# Designing a minibinder against a DUF2513 protein

A hydrophobic isoleucine ends the target chain, at the edge of a mostly polar site studded with arginines and lysines. The target was a DUF2513 domain-containing protein from Atlantibacter, possibly just one domain of it, and the binder was an 87-residue helical miniprotein. The structures and binding effects described here, however plausible, were all computed rather than measured.

Target sequence: MRISKSHLRTILNKLEDLYPLPMEAEDYADLAASLGDEMTLDGHLLYLQEKGFIHITMNYNVAQRAWRINSQETRISAEGLDYLEDQRSI

Starting binder: SPKAEAKRLLAEFDRILDMPQSLANLNRMIELAKQIKSLMGIVDPELDTLIAEAEKYTAQAEGNKEAVNKALDALAKIEDILDQKLQ

Predicted structure:
């Protein structure tokens, strides 16, 4: 899966608007529609967690051979907030 | 080769995109996008629209974090298009 800079920004801007609250199922559905599908969204969420920019819980579903996101626990981290602020502070 | 040079320019674009921003950095990314477009002979109205958006918001960027954020949104979309075309 190729990581899209635009998708990363879409996710981070959305989660910044929700801060300090985690996203809800409706927010997840909106992001999935914006990015095209859930697989693309999940891959980008994993990438952002690996960068330390979000807090996320993922569970591997053995029957489906797929990761599952707990959308109600996903929120932007302080590092993610600082990254966005540093990017746009001229 | 032109494609190899365009890939090097895109790598510089990507490095700048992730940095703390300045007016100089926003303008440099716009210039890099134009250079890659010219070098590769890209004809793409969506790319042209996004470059114009990046220029518009960069012109408003002084003291305006929302304008900077909108410029960066446009530049990130430009990167996606250029990366796909250079594959």
């Amino acid at each position: 899966m190729r990581i899209s800079k635009s998708h990363l920004r879409t996710i981070l801007n959305k989660l910044e608007d929700l801060y300090p609250l985690p996203m809800e199922a409706e927010d997840y559905a909106d992001l999935a529609a914006s990015l095209g599908d859930e697989m693309t969204l999940d891959g980008h969420l994993l990438y952002l967690q690996e960068k330390g920019f979000i807090h996320i819980t993922m569970n591997y579903n053995v029957a489906q051979r797929a990761w599952r996101i707990n959308s109600q626990e996903t929120r932007i981290s302080a590092e993610g907030l600082d990254y966005l602020e540093d990017q746009r502070s001229i | 080769s032109p494609k190899a040079e365009a890939k090097r320019l895109l790598a510089e674009f990507d490095r700048i995109l992730d940095m703390p921003q300045s007016l100089a950095n926003l303008n440099r990314m716009i210039e890099l996008a134009k250079q890659i477009k010219s070098l590769m002979g890209i004809v793409d109205p969506e790319l042209d629209t996004l470059i114009a958006e990046a220029e518009k918001y960069t012109a408003q960027a002084e003291g305006n974090k929302e304008a900077v954020n909108k410029a960066l949104d446009a530049l990130a979309k430009i990167e996606d298009i250029l990366d796909q075309k250079l594959q």

The binder's fourth helix ran across the target's R2, S4, K5, S6, R9 and N13 and met its tail at E85, Q87, R88 and I90. The first helix and the loop after it reached the target's K5, Y83 and Q87. Each round tested a binder mutation against the current lead, initially the starting design.

## The charged face and its rim

Round 1 tested K65L in the fourth helix, where the lysine lay against the target's E85 and R88 and formed a salt bridge with E85. Predicted binding was weaker. Leucine still touched R88 but not E85, suggesting that the charge pair mattered.

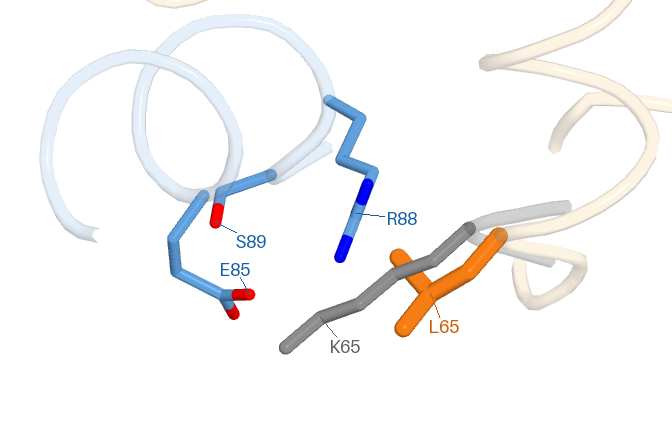
K65L near the target's E85, R88 and S89, with the old side chain in gray, the new one in orange and target residues in blue. The close-ups each come from a single predicted structure, whose polar contacts are dashed; a bond that most other predictions lack is treated as absent in the text.

Round 2 introduced M19Q at a loop methionine that only grazed the target's Q87. Predicted binding was essentially unchanged. Glutamine remained just as peripheral, and the mutation was not kept.

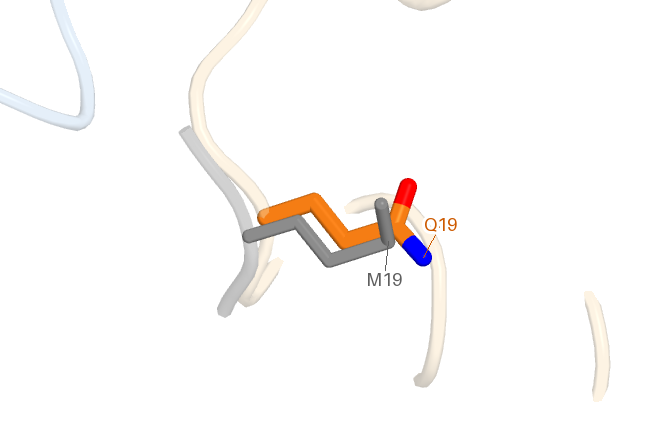
M19Q, with no target residue near enough to be drawn.

In round 3, D80T replaced a fourth-helix aspartate that formed a salt bridge with the target's R2 and nestled against S4, hydrogen-bonding to it. The modelled interface deteriorated. Threonine kept only the S4 hydrogen bond, so the missing negative charge was a likely cause.

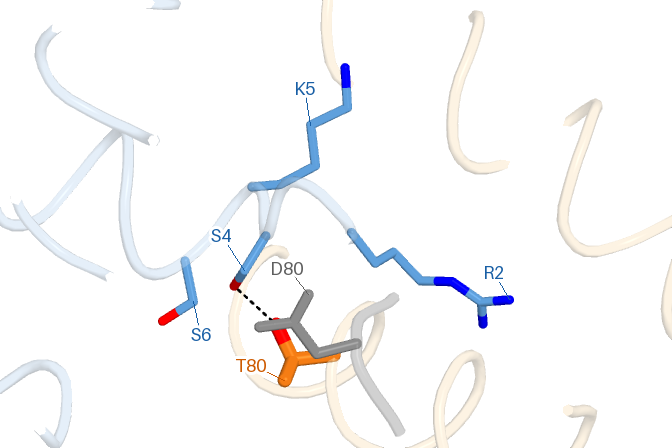
D80T beside the target's R2, S4, K5 and S6.

Round 4 brought N69D to the same helix. The asparagine hydrogen-bonded to the target's R9 and N13, also engaged R9 through a backbone hydrogen bond, and rested against R88. The mutant was predicted to bind more tightly and became the current lead. Aspartate gave up N13 but formed salt bridges with both R9 and R88, while the binder's M19 gained a backbone hydrogen bond to the target's Q87. Adding negative charge between arginines, with almost no change in shape, probably explained the gain.

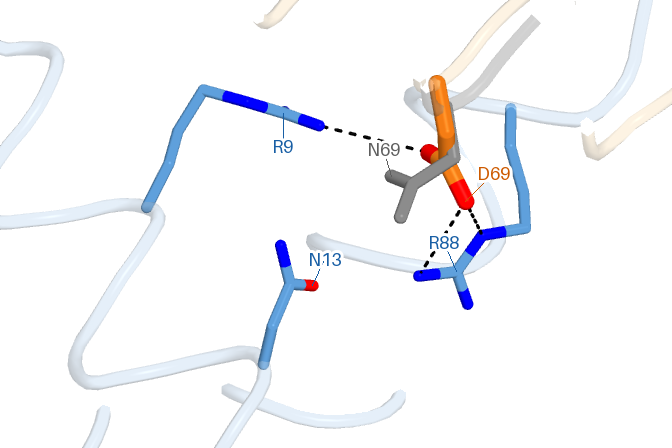
N69D among the target's R9, N13 and R88.

Round 5 tried L17F in the first helix, where leucine leaned on the target's K5 and made a backbone hydrogen bond to its Q87. The calculation showed no real preference, so leucine stayed. Phenylalanine kept those contacts and reached R9, but the binder's M19 lost its new hydrogen bond, perhaps offsetting any benefit.

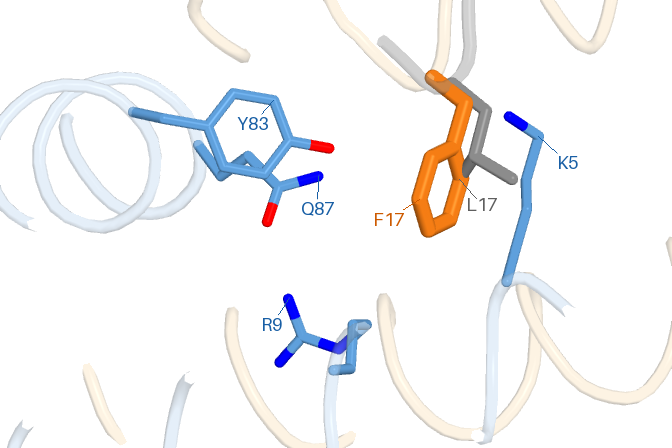
L17F with the target's K5, R9, Y83 and Q87.

Round 6 made D80S. In the current lead, this aspartate contacted the target's R2 and S4 as before and also hydrogen-bonded to the K5 backbone. The mutation was predicted to diminish binding. Like threonine, serine retained only the S4 hydrogen bond, and the binder's E79 also lost a salt bridge to R2. A hydroxyl apparently could not replace a carboxylate here, at the start of a target helix, where exposed backbone NH groups generally welcome negative charge.

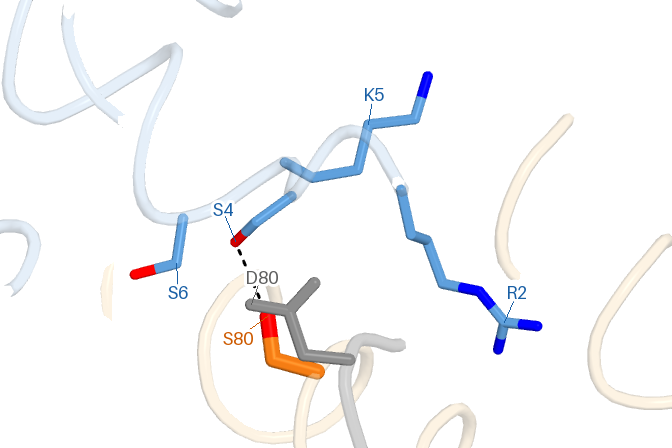
D80S beside the target's R2, S4, K5 and S6.

## The fourth helix and the target's tail

Round 7 tested V68A, trimming a valine that sat against the target's R88 and I90. The modelled interface improved, and the current lead now carried N69D+V68A. Alanine still touched both residues. I90 also gained a contact with the binder's Q21 and a backbone-to-backbone hydrogen bond with its G63, although the binder's D18 lost a hydrogen bond to the target's Y83. The smaller side chain may have let the tail settle closer.

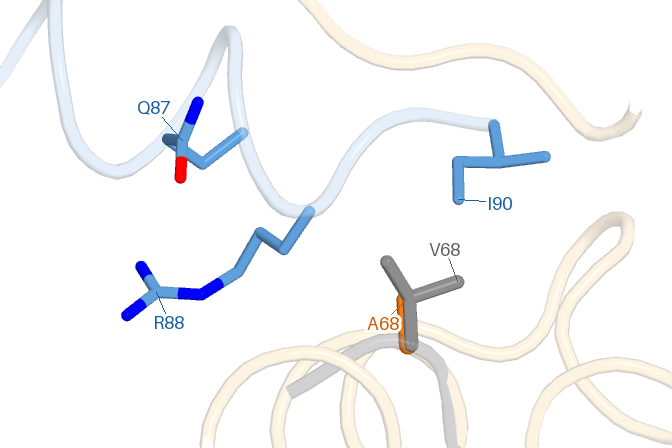
V68A next to the target's Q87, R88 and I90.

Round 8 followed with A68Y, at the alanine touching the target's R88 and I90. The calculation strongly disfavored it and could not place the binder reliably. No contacts could be read, but crowding would fit the whole series: alanine was preferred to valine, and the much larger tyrosine fared worst.

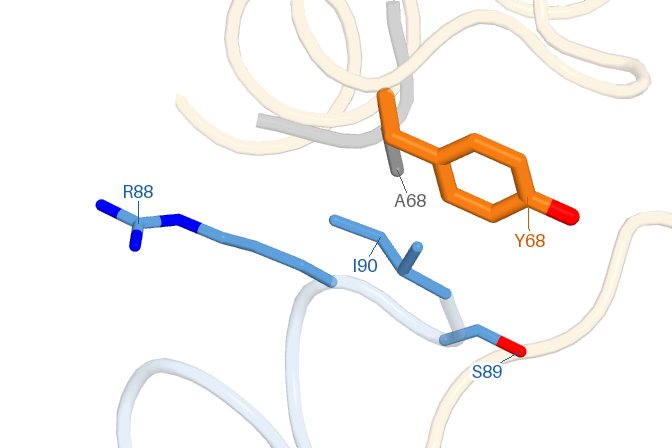
A68Y with the target's R88, S89 and I90.

In round 9, Q84E altered a binder glutamine, late in the fourth helix, that had no lasting contact with the target. Predicted binding held steady, and the lead stood. Glutamate found no partner either, suggesting that added negative charge needed a positive group within reach to help.

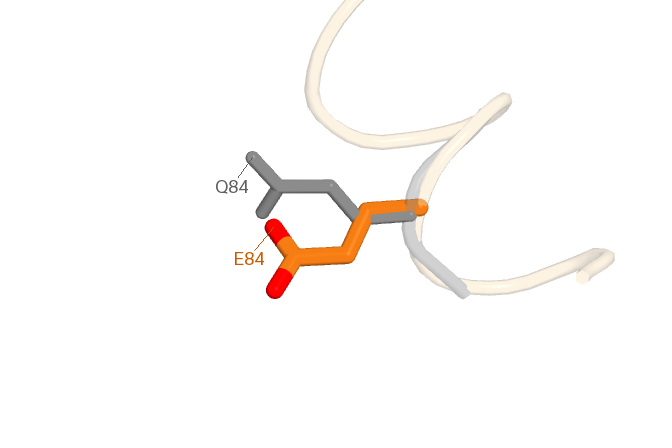
Q84E, with no target residue close enough to appear.

Round 10 introduced L72W midway along the helix, where leucine rested on the target's Q87. This variant was predicted to bind more weakly. Tryptophan touched the target's R9, Y83, L84 and Q87, but the binder's D69 lost its backbone hydrogen bond to R9, and A76 lost contact with S6. The large ring may have pushed its neighbors out of position, a reminder that touching more residues need not mean fitting better.

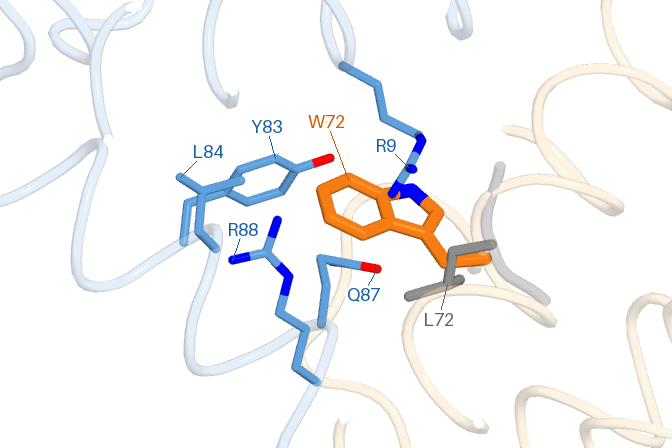
L72W among the target's R9, Y83, L84, Q87 and R88.

## Around the target's K5 and I90

Round 11 tested E79P, replacing a fourth-helix glutamate that lay against the target's K5. Predicted binding stayed about the same, and the mutation was set aside. Proline made no steady contact, and the binder's D80 lost its packing against S4 and its hydrogen bond to the K5 backbone. Why these losses, and a proline within a helix, cost so little was unclear.

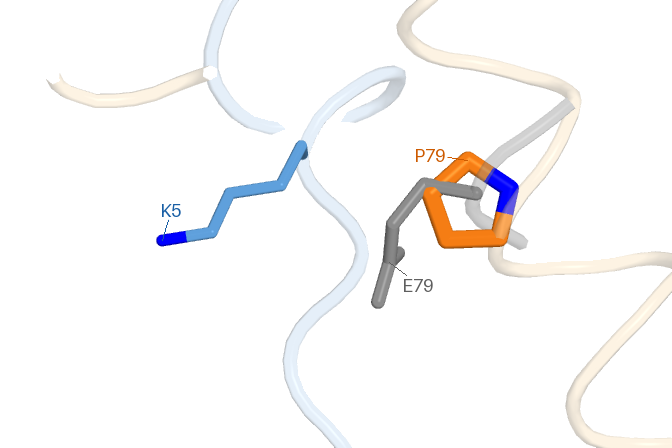
E79P near the target's K5.

Round 12 placed E79Y at the same glutamate beside the target's K5. It was predicted to boost binding, making N69D+V68A+E79Y the current lead. Tyrosine also lay against K5, which now formed a salt bridge with the binder's D14 and touched its D80. The neutral result with proline suggested that glutamate had contributed little, whereas an aromatic ring may have cradled the lysine and positioned it toward D14.

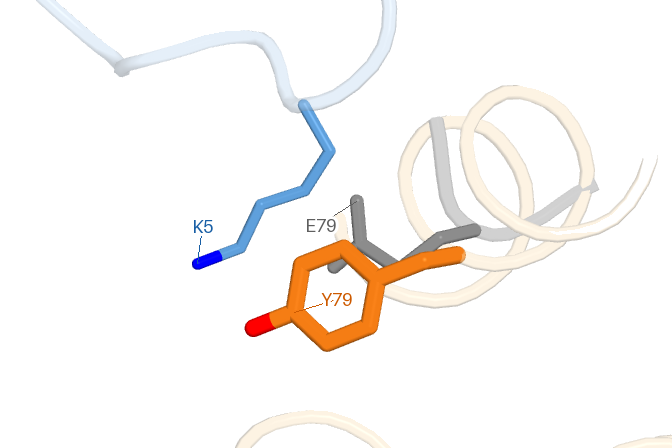
E79Y alongside the target's K5.

In round 13, L23H changed a second-helix leucine in contact with the target's I90. The calculation was indifferent, and leucine was retained. Histidine only brushed I90, so this hydrophobic contact seemed dispensable on its own.

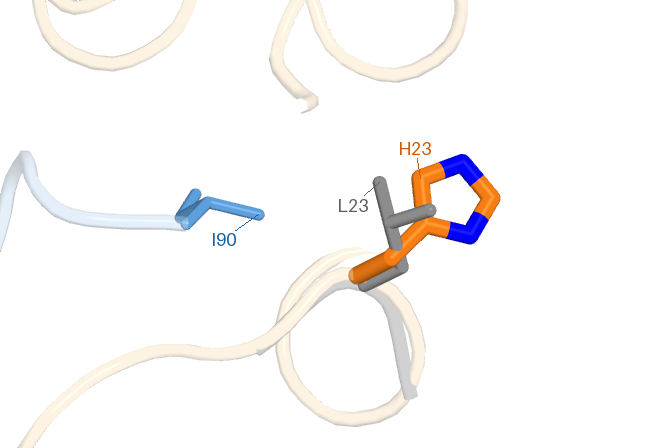
L23H near the target's I90.

Round 14 tried L17T, at the leucine that touched the target's K5 and made a backbone hydrogen bond to its Q87. Predicted binding was comparable, leaving the lead in place. Threonine added a hydrogen bond to K5 and a backbone one to Y83, while the binder's P20 lost contact with the target's D86. Leucine, phenylalanine and threonine all preserved the Q87 bond, which may explain this position's tolerance.

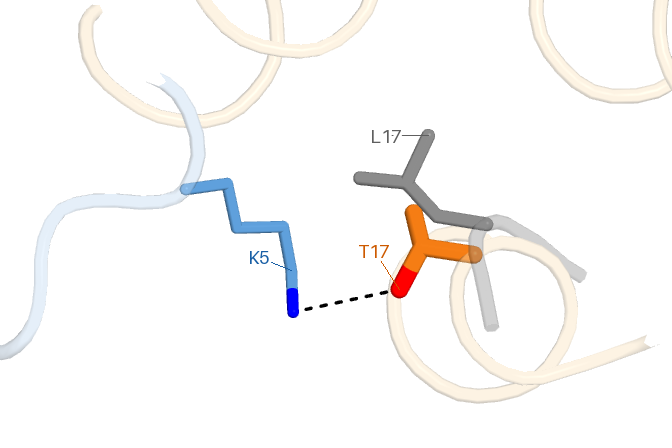
L17T beside the target's K5.

## The center and edges of the interface

Round 15 made L72F, at the leucine resting on the target's Q87. The calculation disfavored it. Phenylalanine reached R9 as well as Q87, but the binder's L17 and M19 lost their backbone hydrogen bonds to the target's Q87, and P20 parted from D86. As with tryptophan, an aromatic ring seemed to disturb the surrounding fit.

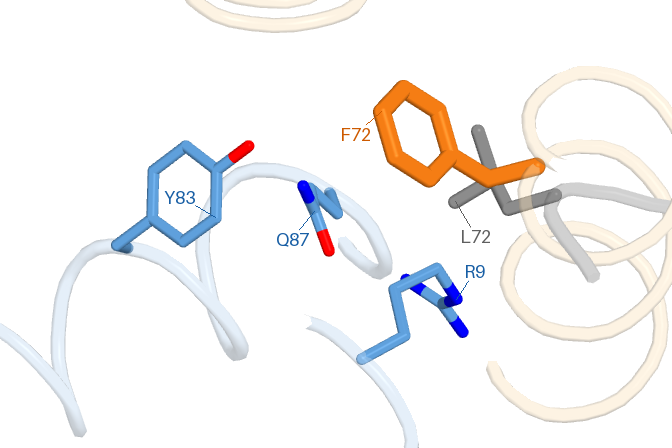
L72F with the target's R9, Y83 and Q87.

Round 16 tested K77V, at a fourth-helix lysine that skimmed the target's S6. The modelled interface was no better or worse, so lysine stayed. Valine was equally marginal, and the charge here appeared unimportant.

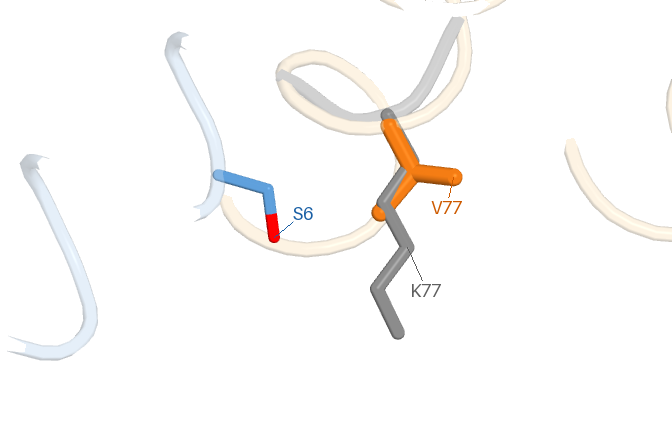
K77V near the target's S6.

In round 17, E62D shortened a loop glutamate that scarcely reached the target's I90. Predicted binding did not shift appreciably, and the lead was unchanged. Aspartate kept the same charge and the same faint contact.

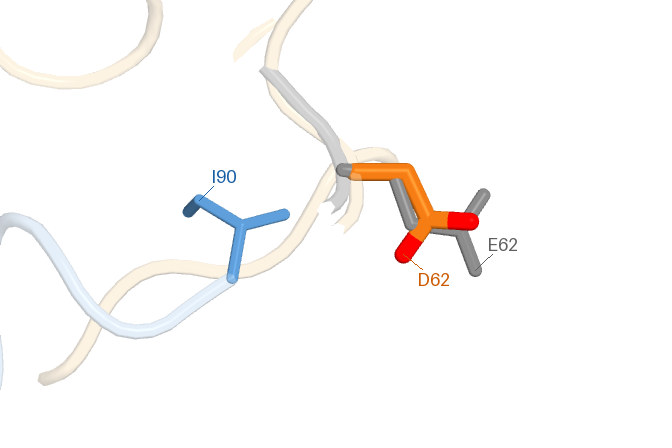
E62D near the target's I90.

Round 18 introduced K77L at the lysine bordering the target's S6. The variant was predicted to bind about as well and was not adopted. Leucine did settle against S6, but a small polar serine probably offered it little hydrophobic surface.

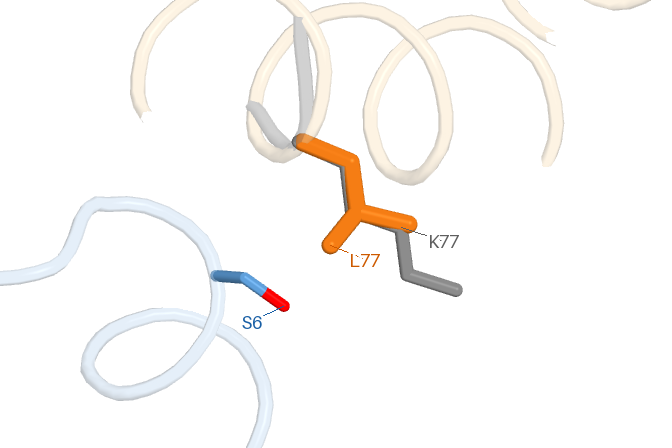
K77L beside the target's S6.

Round 19 tried E62V, at the glutamate on the fringe of the target's I90. Predicted binding was similar, and the lead remained. Valine hardly touched I90, and the binder's L23 lost its contact there, consistent with a forgiving edge.

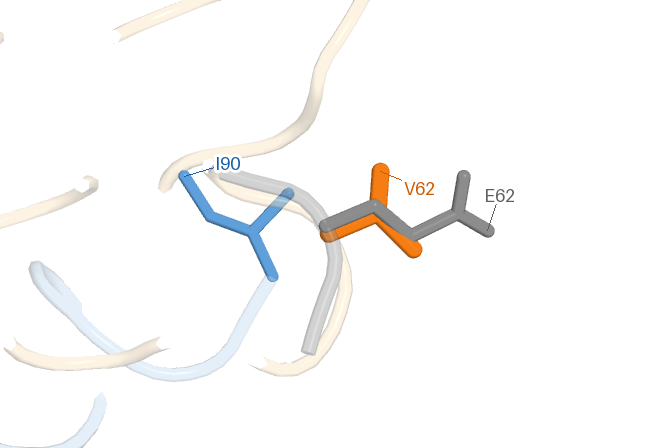
E62V near the target's I90.

## What this target wants from a binder

The best design combined N69D+V68A+E79Y. It was predicted to bind far more tightly than the starting binder, with a confidently modelled interface.

Final binder: SPKAEAKRLLAEFDRILDMPQSLANLNRMIELAKQIKSLMGIVDPELDTLIAEAEKYTAQAEGNKEAADKALDALAKIYDILDQKLQ

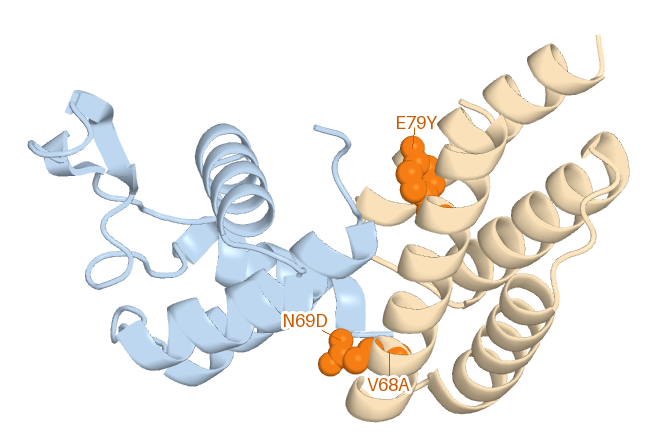
The whole final complex, with the target in pale blue, the binder in pale orange and the side chains that differ from the start as orange spheres.

The predictions favored well-placed charges along the binder's fourth helix: aspartate at 69 between the target's R9 and R88, aspartate at 80 by its S4, K5 and S6, and lysine at 65 opposite its E85. The binder's D14, D18, D73 and D83 also formed modelled salt bridges, with K5, K51, R9 and R2 respectively, but were never mutated.

For shape, the predictions favored a small alanine at binder position 68 against the target's tail, leucine at 72 against its Q87, and tyrosine at 79 against its K5. Backbone hydrogen bonds from the binder's 17, 19, 21 and 63 further held the tail in the model. Binder positions 17, 19, 23, 62, 77 and 84 tolerated the replacements tried without predicted gain. The changes to avoid, by these calculations, were aromatic rings at 68 or 72 and loss of the charge at 65 or 80.